Interviewer: An aspartate on a helix near the N terminus marks this site on the Syd protein (SUKH-2) from Marinococcus. The binder is an antibody Fv.

The target sequence is MDNSALYDEIRLHVGLAHDYSITPEGFLHYVMNAFQKYWPHKDLISLYVNKWTHFEWQDGDVHPVFTKEMDIQNGLLLLADIERTVFCCSEEGMYHWMLPFYDNEIFAGGIIVSREADMKELEKEEVWLLEEIMSFINAKLPNYM

The starting design is VH: QVQLQESGPGLVKPSETLSLTCTVSGFMEPFSTDHWVRQAPGKGLEWLGVIFKRGSAYYNTPFTSRLTISVDTSKNQFSLKLSSVTAADTAVYYCARYEPGEGDHWGQGTLVTVSS VL: EIVLTQSPDFQSVTPKEKVTITCRASQSVIYFLHWYQQKPDQSPKLLIKHVSILESGIPSRFSGSGSGTDFTLTINSLEAEDAATYYCQQFVHGKSTFGQGTKLEIK

Modelled complex:
Amino acid sequence: MDNSALYDEIRLHVGLAHDYSITPEGFLHYVMNAFQKYWPHKDLISLYVNKWTHFEWQDGDVHPVFTKEMDIQNGLLLLADIERTVFCCSEEGMYHWMLPFYDNEIFAGGIIVSREADMKELEKEEVWLLEEIMSFINAKLPNYM
Amino acid sequence: QVQLQESGPGLVKPSETLSLTCTVSGFMEPFSTDHWVRQAPGKGLEWLGVIFKRGSAYYNTPFTSRLTISVDTSKNQFSLKLSSVTAADTAVYYCARYEPGEGDHWGQGTLVTVSS
Amino acid sequence: EIVLTQSPDFQSVTPKEKVTITCRASQSVIYFLHWYQQKPDQSPKLLIKHVSILESGIPSRFSGSGSGTDFTLTINSLEAEDAATYYCQQFVHGKSTFGQGTKLEIK
């Protein structure tokens, strides 16, 4: 019942994901595992990576709106690239929070946290956690390349 | 290179509060965790608790009512307070830091004796 | 709480022999299991992280294996300086526990 404690479990396991991983794909997989195990809400959490012609689902929930592939010109992904921070938007009856990550300043993909739009938006504490995770990914991801 | 050093009184009277500080050289990485571990004479290692950079702390179950761990990021220090001590709390106390990508770093330990 | 049980508690060993120490977890720790060496009057020293990954500077005679609940530390050719107490540790759910320790002595 203590969501703050579950968020600290995510912080711990995101750190451990870096220690355990040899490749960028492995690292991101274990970050998704931390979300899957400890995120206390019924949100959809999906990992997409830039394949230059499209964004492709790699791990987590298969998103009902974005499915397994997103057009490279998708508006959510374009806004994520421009903002370069966690941001929220609404699309197809859902709220979406996007955590963009980069390879040598090139938008490499993102994690998307989504919920039904009739639910409350994420609280300040949760958005701050998403910001911390995004920042950690961006700080450590170049170490695998 | 991270280095840790425990400091505090080596002798504490029963029923009083044991207070220790760990001073850390080096920058605290995001998602690093700071730990206290103790070892009673002739006994094994006992994990006491952890504190995150943001100041949230989590304790080994037997200690939840007596133990407080805190952090002072401006001084690069974290601290332990253990209240209502008895002879059973006599131990060498270690501080340690886990850093993602860098591994574990341990202090040398400091003996605290609880005696009248 | 995850309880780690080591076996044996104590072992007297002849140099150059193979030593095996086991660690059993009361519930799965996946691969978040670590091994420490502690010599008298010293702080614990990390030997092996994440079951099988040797820490920098640790001799290759040390190895680790296992997964889930059953883990093994192996010293393939014991040397005199390996006389110490060995601990397994888990850190998988924001709280850590240590095994009770295994003391190795040289015959």
């Amino acid at each position: 019942m203590d969501n703050s404690a579950l968020y600290d479990e995510i912080r711990l396991h995101v750190g451990l994901a870096h220690d355990y991983s040899i490749t960028p794909e492995g690292f991101l997989h274990y970050v998704m595992n931390a979300f899957q195990k400890y995120w206390p809400h019924k949100d959809l959490i999906s990992l997409y990576v830039n394949k230059w012609t499209h964004f492709e689902w790699q791990d987590g929930d298969v998103h009902p709106v974005f499915t397994k592939e997103m057009d490279i010109q998708n508006g959510l992904l374009l806004l994520a690239d421009i903002e370069r921070t966690v941001f929220c938007c609404s699309e197809e009856g859902m709220y979406h929070w996007m955590l963009p990550f980069y390879d040598n300043e090139i938008f490499a993909g993102g994690i998307i946290v989504s919920r039904e739009a009739d639910m409350k938006e994420l609280e300040k504490e949760e958005v701050w956690l998403l910001e911390e995770i995004m920042s950690f990914i961006n700080a450590k991801l170049p170490n695998y390349m | 290179q991270v280095q840790l050093q425990e400091s505090g009184p080596g002798l504490v009277k029963p029923s009083e509060t044991l207070s220790l500080t760990c001073t850390v050289s080096g920058f605290m990485e995001p998602f690093s965790t700071d730990h206290w571990v103790r070892q009673a004479p002739g006994k094994g290692l006992e994990w006491l608790g952890v504190i995150f950079k943001r100041g949230s702390a989590y304790y080994n179950t037997p200690f939840t009512s007596r133990l407080t761990i805190s952090v002072d990021t401006s001084k690069n220090q974290f601290s332990l307070k253990l209240s209502s001590v008895t002879a059973a709390d006599t131990a060498v106390y270690y501080c340690a830091r886990y850093e993602p990508g860098e591994g574990d770093h341990w202090g040398q330990g400091t003996l605290v004796t609880v005696s009248s | 709480e995850i309880v780690l049980t080591q076996s044996p508690d104590f072992q007297s060993v002849t140099p150059k022999e193979k030593v095996t120490i086991t660690c059993r977890a009361s519930q799965s720790v996946i691969y978040f299991l670590h091994w420490y060496q502690q010599k008298p009057d010293q702080s614990p020293k990390l030997l092996i992280k994440h079951v099988s990954i040797l820490e920098s500077g640790i001799p290759s005679r040390f190895s680790g294996s296992g997964s889930g609940t059953d883990f093994t530390l192996t010293i393939n050719s014991l040397e005199a300086e390996d006389a110490a107490t060995y601990y397994c540790q888990q850190f998988v759910h924001g709280k850590s526990t240590f095994g009770q320790g295994t003391k190795l002595e040289i015959k």

Designer: Every structure and effect here comes from computational prediction, and none is measured. Numbering is sequential along each chain. Binder residues carry VH or VL, and unlabelled residues are the target's.

Interviewer: VL Tyr31, in CDR-L1, rests against Tyr20. Is VL p.Tyr31Phe expected to keep, gain or lose binding?

Designer: It is predicted to keep it, so the start remains our reference, the design to beat. Phenylalanine still meets Tyr20, suggesting that the hydroxyl adds little.

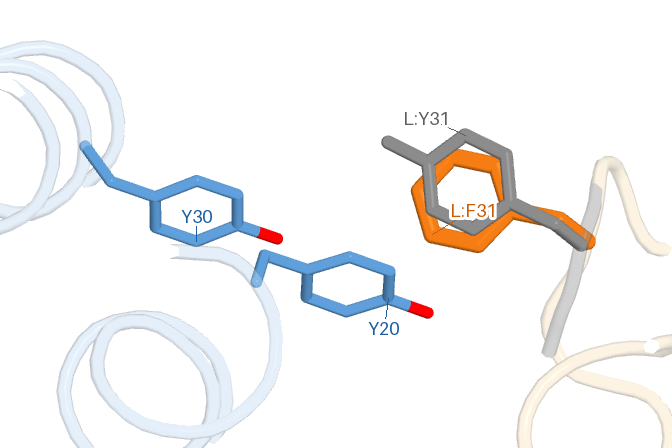
VL p.Tyr31Phe beside Tyr20 and Tyr30, with the old side chain gray, the new one orange and target residues blue. Throughout, dashed lines are the polar contacts of just the one model drawn; the description keeps to bonds found in a majority of the models.

Interviewer: Would binding be better or worse with VL p.Tyr31Asp, which removes the ring against Tyr20?

Designer: Far better, by prediction, and this mutant becomes the reference. The aspartate and VL His50 both hydrogen-bond to Tyr20, and VH Glu102 gains a salt bridge to Lys140, although CDR-H3 loses packing against Leu16 and Phe136. I infer that shedding the bulky ring lets the interface settle differently.

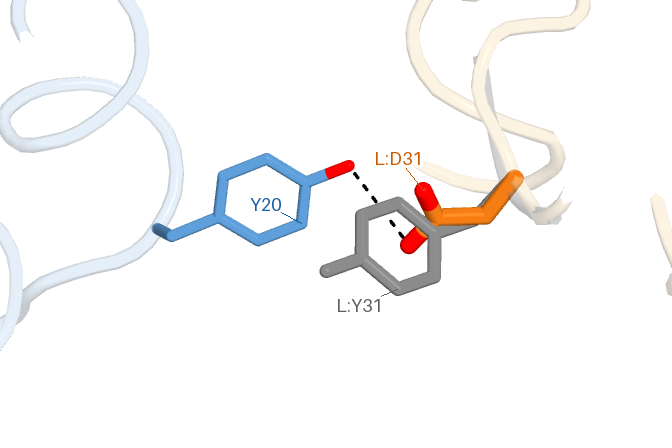
VL p.Tyr31Asp beside Tyr20.

Interviewer: In CDR-H1, VH Pro30 leans on Phe136, while VH Asp34 has no lasting target contact. How do VH p.Pro30Ser and VH p.Asp34Tyr together affect the bound state?

Designer: It is essentially unaltered in the model, and the reference stays. The serine hydrogen-bonds to Glu132, the tyrosine finds no steady partner, and VH Glu99 replaces VH Glu29 in pairing with Lys140. These exchanges may cancel out.

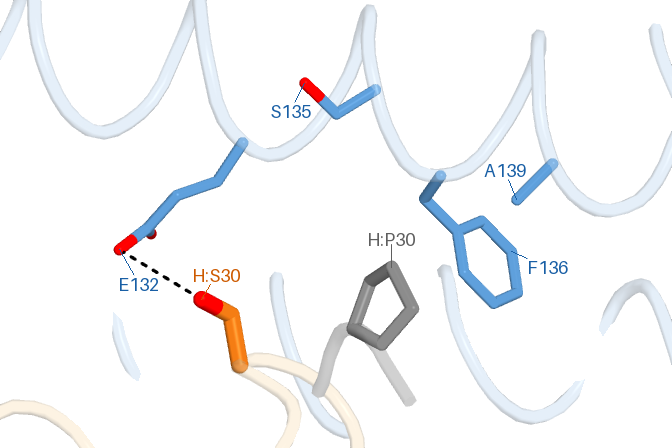
VH p.Pro30Ser with Glu132, Ser135, Phe136 and Ala139.

Interviewer: VH Tyr58, in CDR-H2, lies against Asp8 and hydrogen-bonds to it. What is expected of VH p.Tyr58Leu?

Designer: A large predicted loss of binding. The mutant cannot be placed reliably, so its contacts are unknown. Leucine offers neither a hydroxyl for the carboxylate nor a flat ring, and either absence could matter.

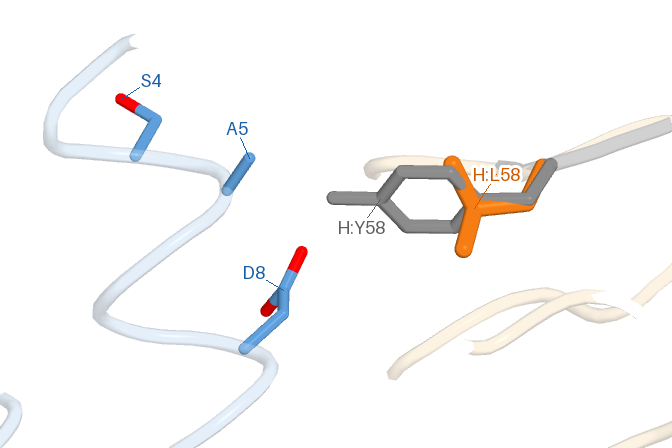
VH p.Tyr58Leu laid onto the reference pose, near Ser4, Ala5 and Asp8.

Interviewer: VL Phe91, in CDR-L3, touches Leu12. Is binding better or worse after VL p.Phe91Met?

Designer: Neither: it is predicted to be similar, and we keep phenylalanine. Methionine makes no consistent target contact, so this bit of packing seems dispensable.

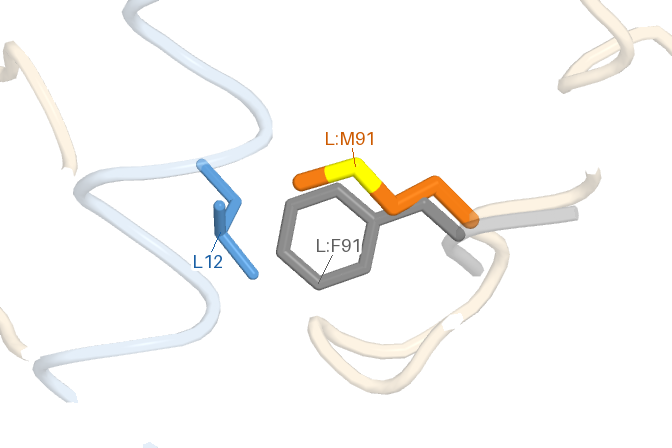
VL p.Phe91Met beside Leu12.

Interviewer: In CDR-H3, VH Pro100 sits on Gly15 and its backbone hydrogen-bonds to Lys140, which also pairs with VH Glu102. What do VH p.Pro100Trp and VH p.Glu102Asp do to the bound state?

Designer: The modelled complex is strongly destabilised. Tryptophan keeps the backbone bond and spreads over Leu12, Gly15, Leu16 and Asp19, but the shorter aspartate loses the salt bridge, and VH Pro30 leaves Phe136. Either swap could be responsible, and broader contact need not mean a better fit.

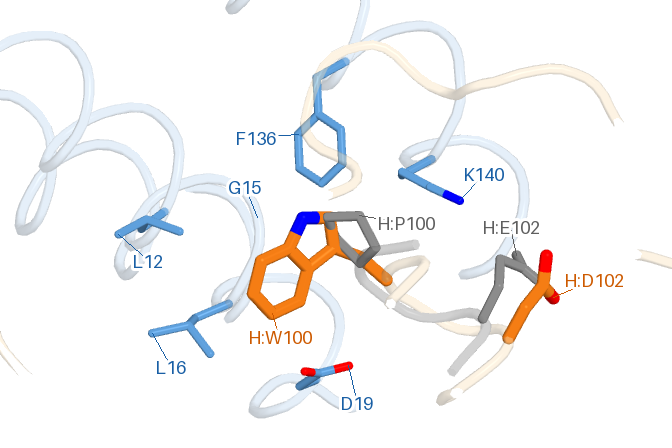
VH p.Pro100Trp and VH p.Glu102Asp with Leu12, Gly15, Leu16, Asp19, Phe136 and Lys140.

Interviewer: VH Phe52, in CDR-H2, covers Asp8, Arg11 and Leu12. Does VH p.Phe52Ile keep, gain or lose binding?

Designer: It is expected to lose a great deal, and no trustworthy pose emerges. Isoleucine is hydrophobic too, but its short, branched shape probably cannot span these helical turns as a ring does.

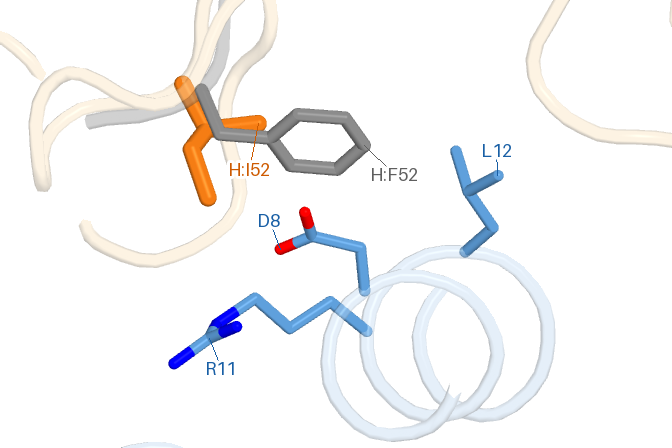
VH p.Phe52Ile laid onto the reference pose, near Asp8, Arg11 and Leu12.

Interviewer: And would VH p.Phe52Leu do better or worse on that same patch?

Designer: Far worse than the reference, the prediction says. Leucine reaches Asp8 and Arg11 but misses Leu12. VH Phe31 and VH Pro100 gain some packing, while VH Glu102 loses its salt bridge. Both aliphatic swaps point to a need for the ring's breadth.

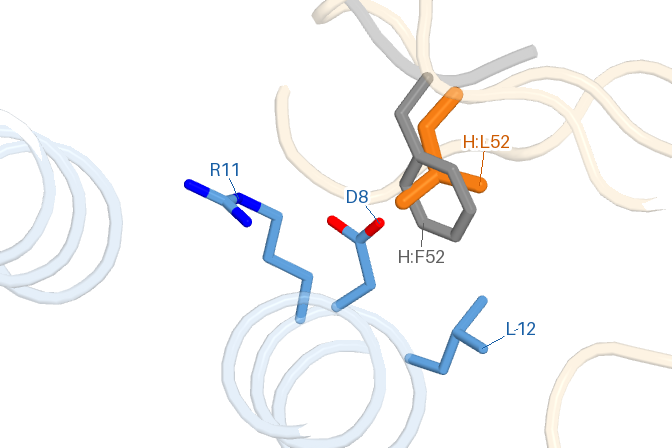
VH p.Phe52Leu with Asp8, Arg11 and Leu12.

Interviewer: VL Gly94, in CDR-L3, grazes Glu9 and Leu12, and VH Pro30 rests on Phe136. How would you characterise VL p.Gly94Leu combined with VH p.Pro30Ser?

Designer: The bound state is predicted to be stabilised, and both swaps join the reference. Leucine lies along Ala5, Asp8 and Glu9, with a backbone hydrogen bond to Glu9, while serine only brushes Glu132. VH Phe31, VH Tyr58 and VH Tyr98 gain packing, although the Lys140 salt bridges go and VL Phe91 leaves Leu12. Filling the space beside the helix plausibly helps, but neither swap is seen alone.

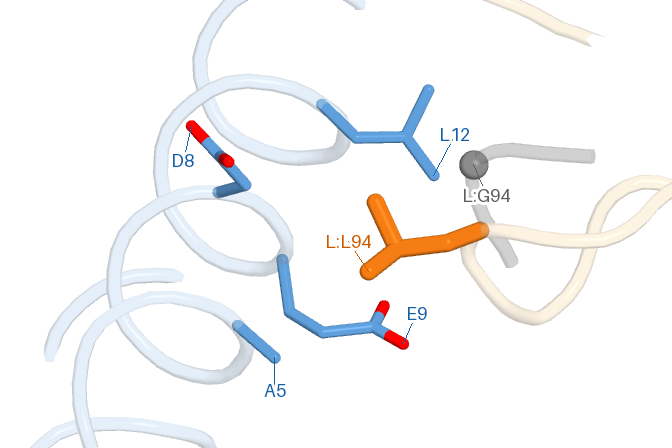
VL p.Gly94Leu with Ala5, Asp8, Glu9 and Leu12.

Interviewer: VH Arg54, in CDR-H2, forms a salt bridge with Asp8 and hydrogen-bonds to the Ser4 backbone, yet sits near the positive Arg11. What is expected of VH p.Arg54Ser?

Designer: A predicted loss of binding. Serine hardly reaches Asp8, though VL Phe91 regains Leu12. Arginine's attractions apparently outweigh the nearby like charge.

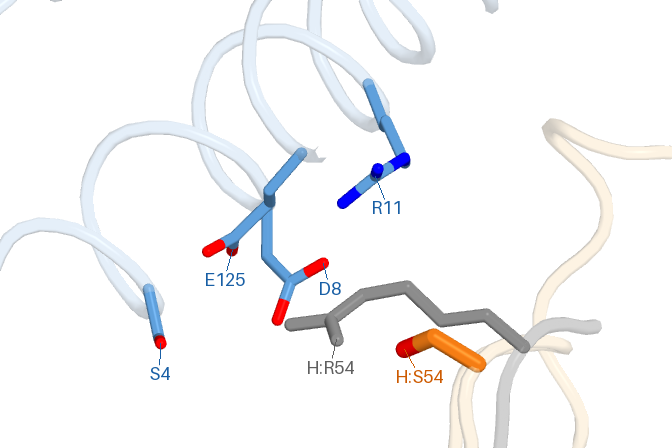
VH p.Arg54Ser with Ser4, Asp8, Arg11 and Glu125.

Interviewer: VL His93, in CDR-L3, skims Glu9, Leu12, His13 and Tyr38. Is binding better or worse when VL p.His93Asn accompanies VH p.Arg54Ser?

Designer: Far worse than the reference, as computed. Both new side chains make only glancing contact. VL Leu94 loses its backbone bond to Glu9 and VH Tyr98 leaves Leu16, though VH Glu29 regains Lys140. Since the serine alone costs less, the asparagine seems to add harm, perhaps by shifting its loop.

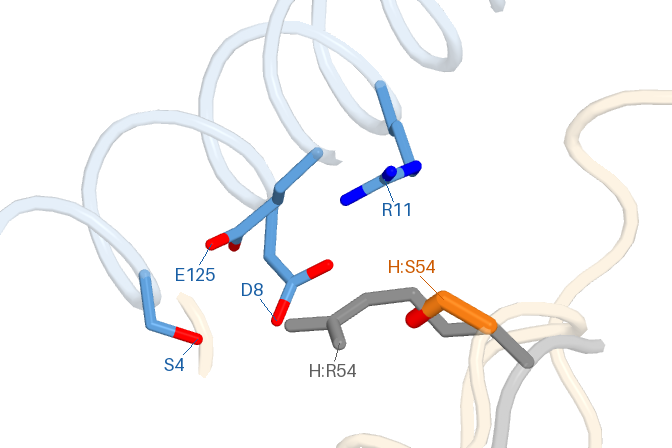
VH p.Arg54Ser in the double mutant, with Ser4, Asp8, Arg11 and Glu125.

Interviewer: VH Ser30 just brushes Glu132, and VL His93 has those same light contacts. How do VH p.Ser30Asn and VL p.His93Trp affect the bound state?

Designer: It is destabilised in the prediction. Asparagine grazes Glu132, Ser135 and Phe136, and tryptophan presses on Glu9. The VL Leu94 backbone bond disappears again, hinting that histidine supports the loop's position, though the swaps cannot be separated.

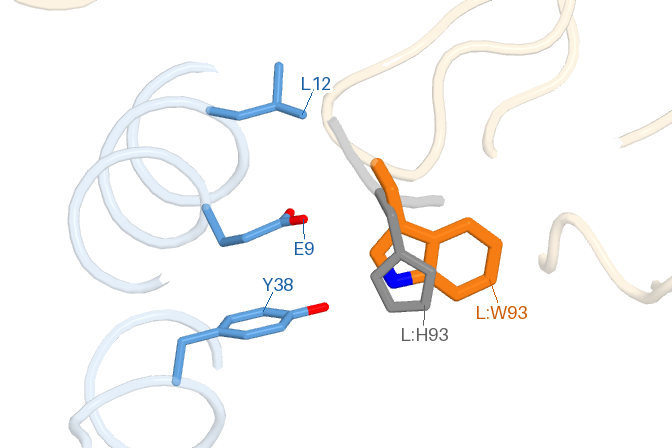
VL p.His93Trp with Glu9, Leu12 and Tyr38.

Interviewer: VL Leu94 has that bond to Glu9 and lies along Ala5, Asp8 and Glu9. Does VL p.Leu94Tyr keep, gain or lose binding?

Designer: It is expected to lose binding. Tyrosine still meets Ala5 and Glu9, but gives up Asp8 and the backbone bond. The space probably suits a medium aliphatic side chain better than a long, rigid ring.

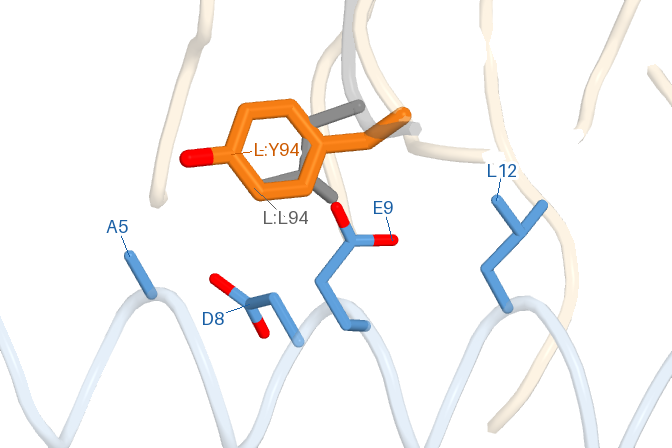
VL p.Leu94Tyr with Ala5, Asp8, Glu9 and Leu12.

Interviewer: VH Phe31, in CDR-H1, nestles among Arg11, Val14, Gly15, Glu132, Ile133 and Phe136. VL His50, in CDR-L2, touches Leu16 and hydrogen-bonds to Asp19 and Tyr20. Better or worse with VH p.Phe31Gly and VL p.His50Asn?

Designer: Predicted binding is far worse. Glycine makes no steady contact, asparagine keeps only packing against Tyr20, and VH Pro100 loses its bond to Lys140. Emptying a largely hydrophobic pocket between helices and removing hydrogen bonds could both contribute.

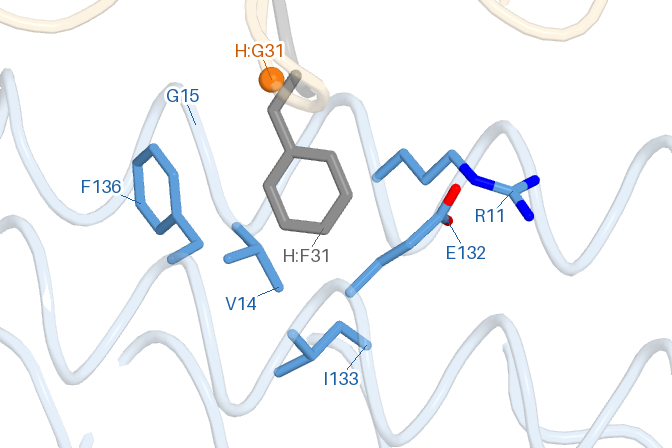
VH p.Phe31Gly with Arg11, Val14, Gly15, Glu132, Ile133 and Phe136.

Interviewer: VL Asp31 touches Tyr20 and hydrogen-bonds to it. What is the impact of VL p.Asp31Ile?

Designer: The modelled bound state is about as stable, so aspartate stays. Isoleucine scarcely meets Tyr20. VL His93 gains a hydrogen bond to Glu9, while VH Pro100 and VL Leu94 lose their backbone bonds. This suggests that avoiding an aromatic ring here matters more than carrying a charge.

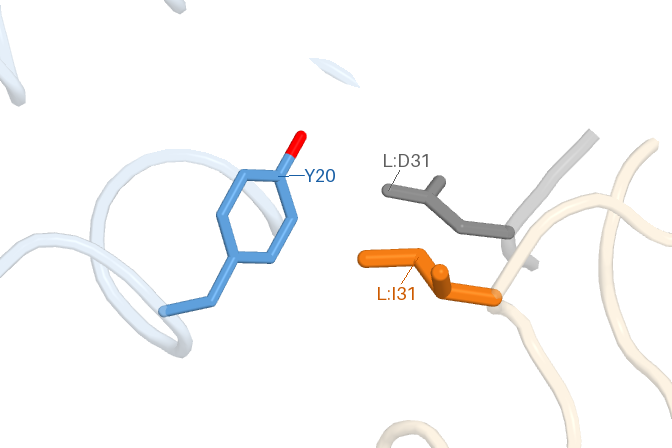
VL p.Asp31Ile beside Tyr20.

Interviewer: With VH Phe31 in its pocket and VH Arg54 holding Asp8 and Ser4, what is expected of VH p.Phe31Asp plus VH p.Arg54Gly?

Designer: A large loss of predicted binding, with no dependable pose to inspect. A carboxylate would probably sit poorly among hydrophobic residues and near Glu132, and glycine cannot form the salt bridge. Their shares of the loss are unknown.

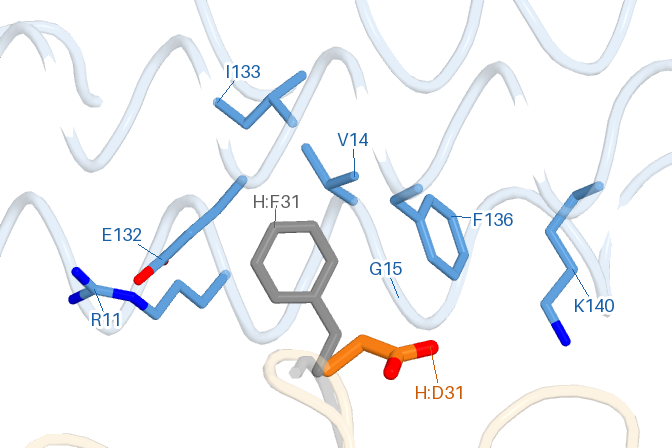
VH p.Phe31Asp on the reference site, near Arg11, Val14, Glu132, Ile133 and Phe136.

Interviewer: Which design ranks highest overall?

Designer: The one carrying VH p.Pro30Ser, VL p.Tyr31Asp and VL p.Gly94Leu. It is predicted to bind far better than the start, with a confidently modelled interface.

Its sequence is VH: QVQLQESGPGLVKPSETLSLTCTVSGFMESFSTDHWVRQAPGKGLEWLGVIFKRGSAYYNTPFTSRLTISVDTSKNQFSLKLSSVTAADTAVYYCARYEPGEGDHWGQGTLVTVSS VL: EIVLTQSPDFQSVTPKEKVTITCRASQSVIDFLHWYQQKPDQSPKLLIKHVSILESGIPSRFSGSGSGTDFTLTINSLEAEDAATYYCQQFVHLKSTFGQGTKLEIK

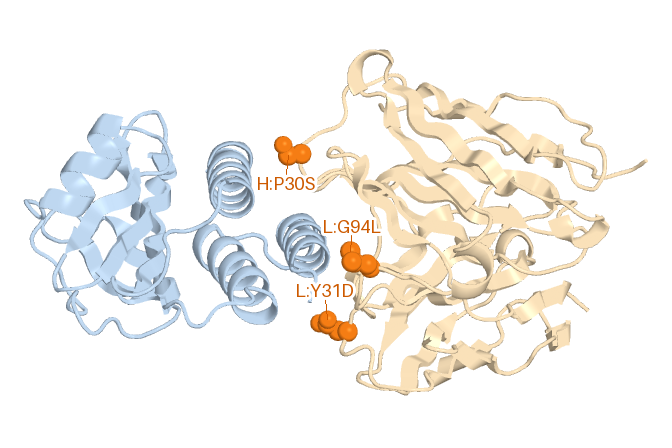
The whole final complex, with the target pale blue, the binder pale orange and side chains that differ from the start as orange spheres.

Interviewer: What does this target want from a binder?

Designer: The predictions favour surrounding Asp8 with an aromatic ring at VH 52, arginine at VH 54 and tyrosine at VH 58. Leucine suits VL 94, and VL 31 does better with aspartate or isoleucine than with an aromatic ring. Paired swaps, which are less conclusive, support keeping VH Phe31 between the helices, VL His50 against Asp19 and Tyr20, compact VH Pro100 over Gly15, and VL His93. VL 91 tolerates methionine. The changes to avoid, on these predictions, are aliphatic replacements for the CDR-H2 rings, a short side chain at VH 54, and bulky aromatics at VL 31 or VL 94.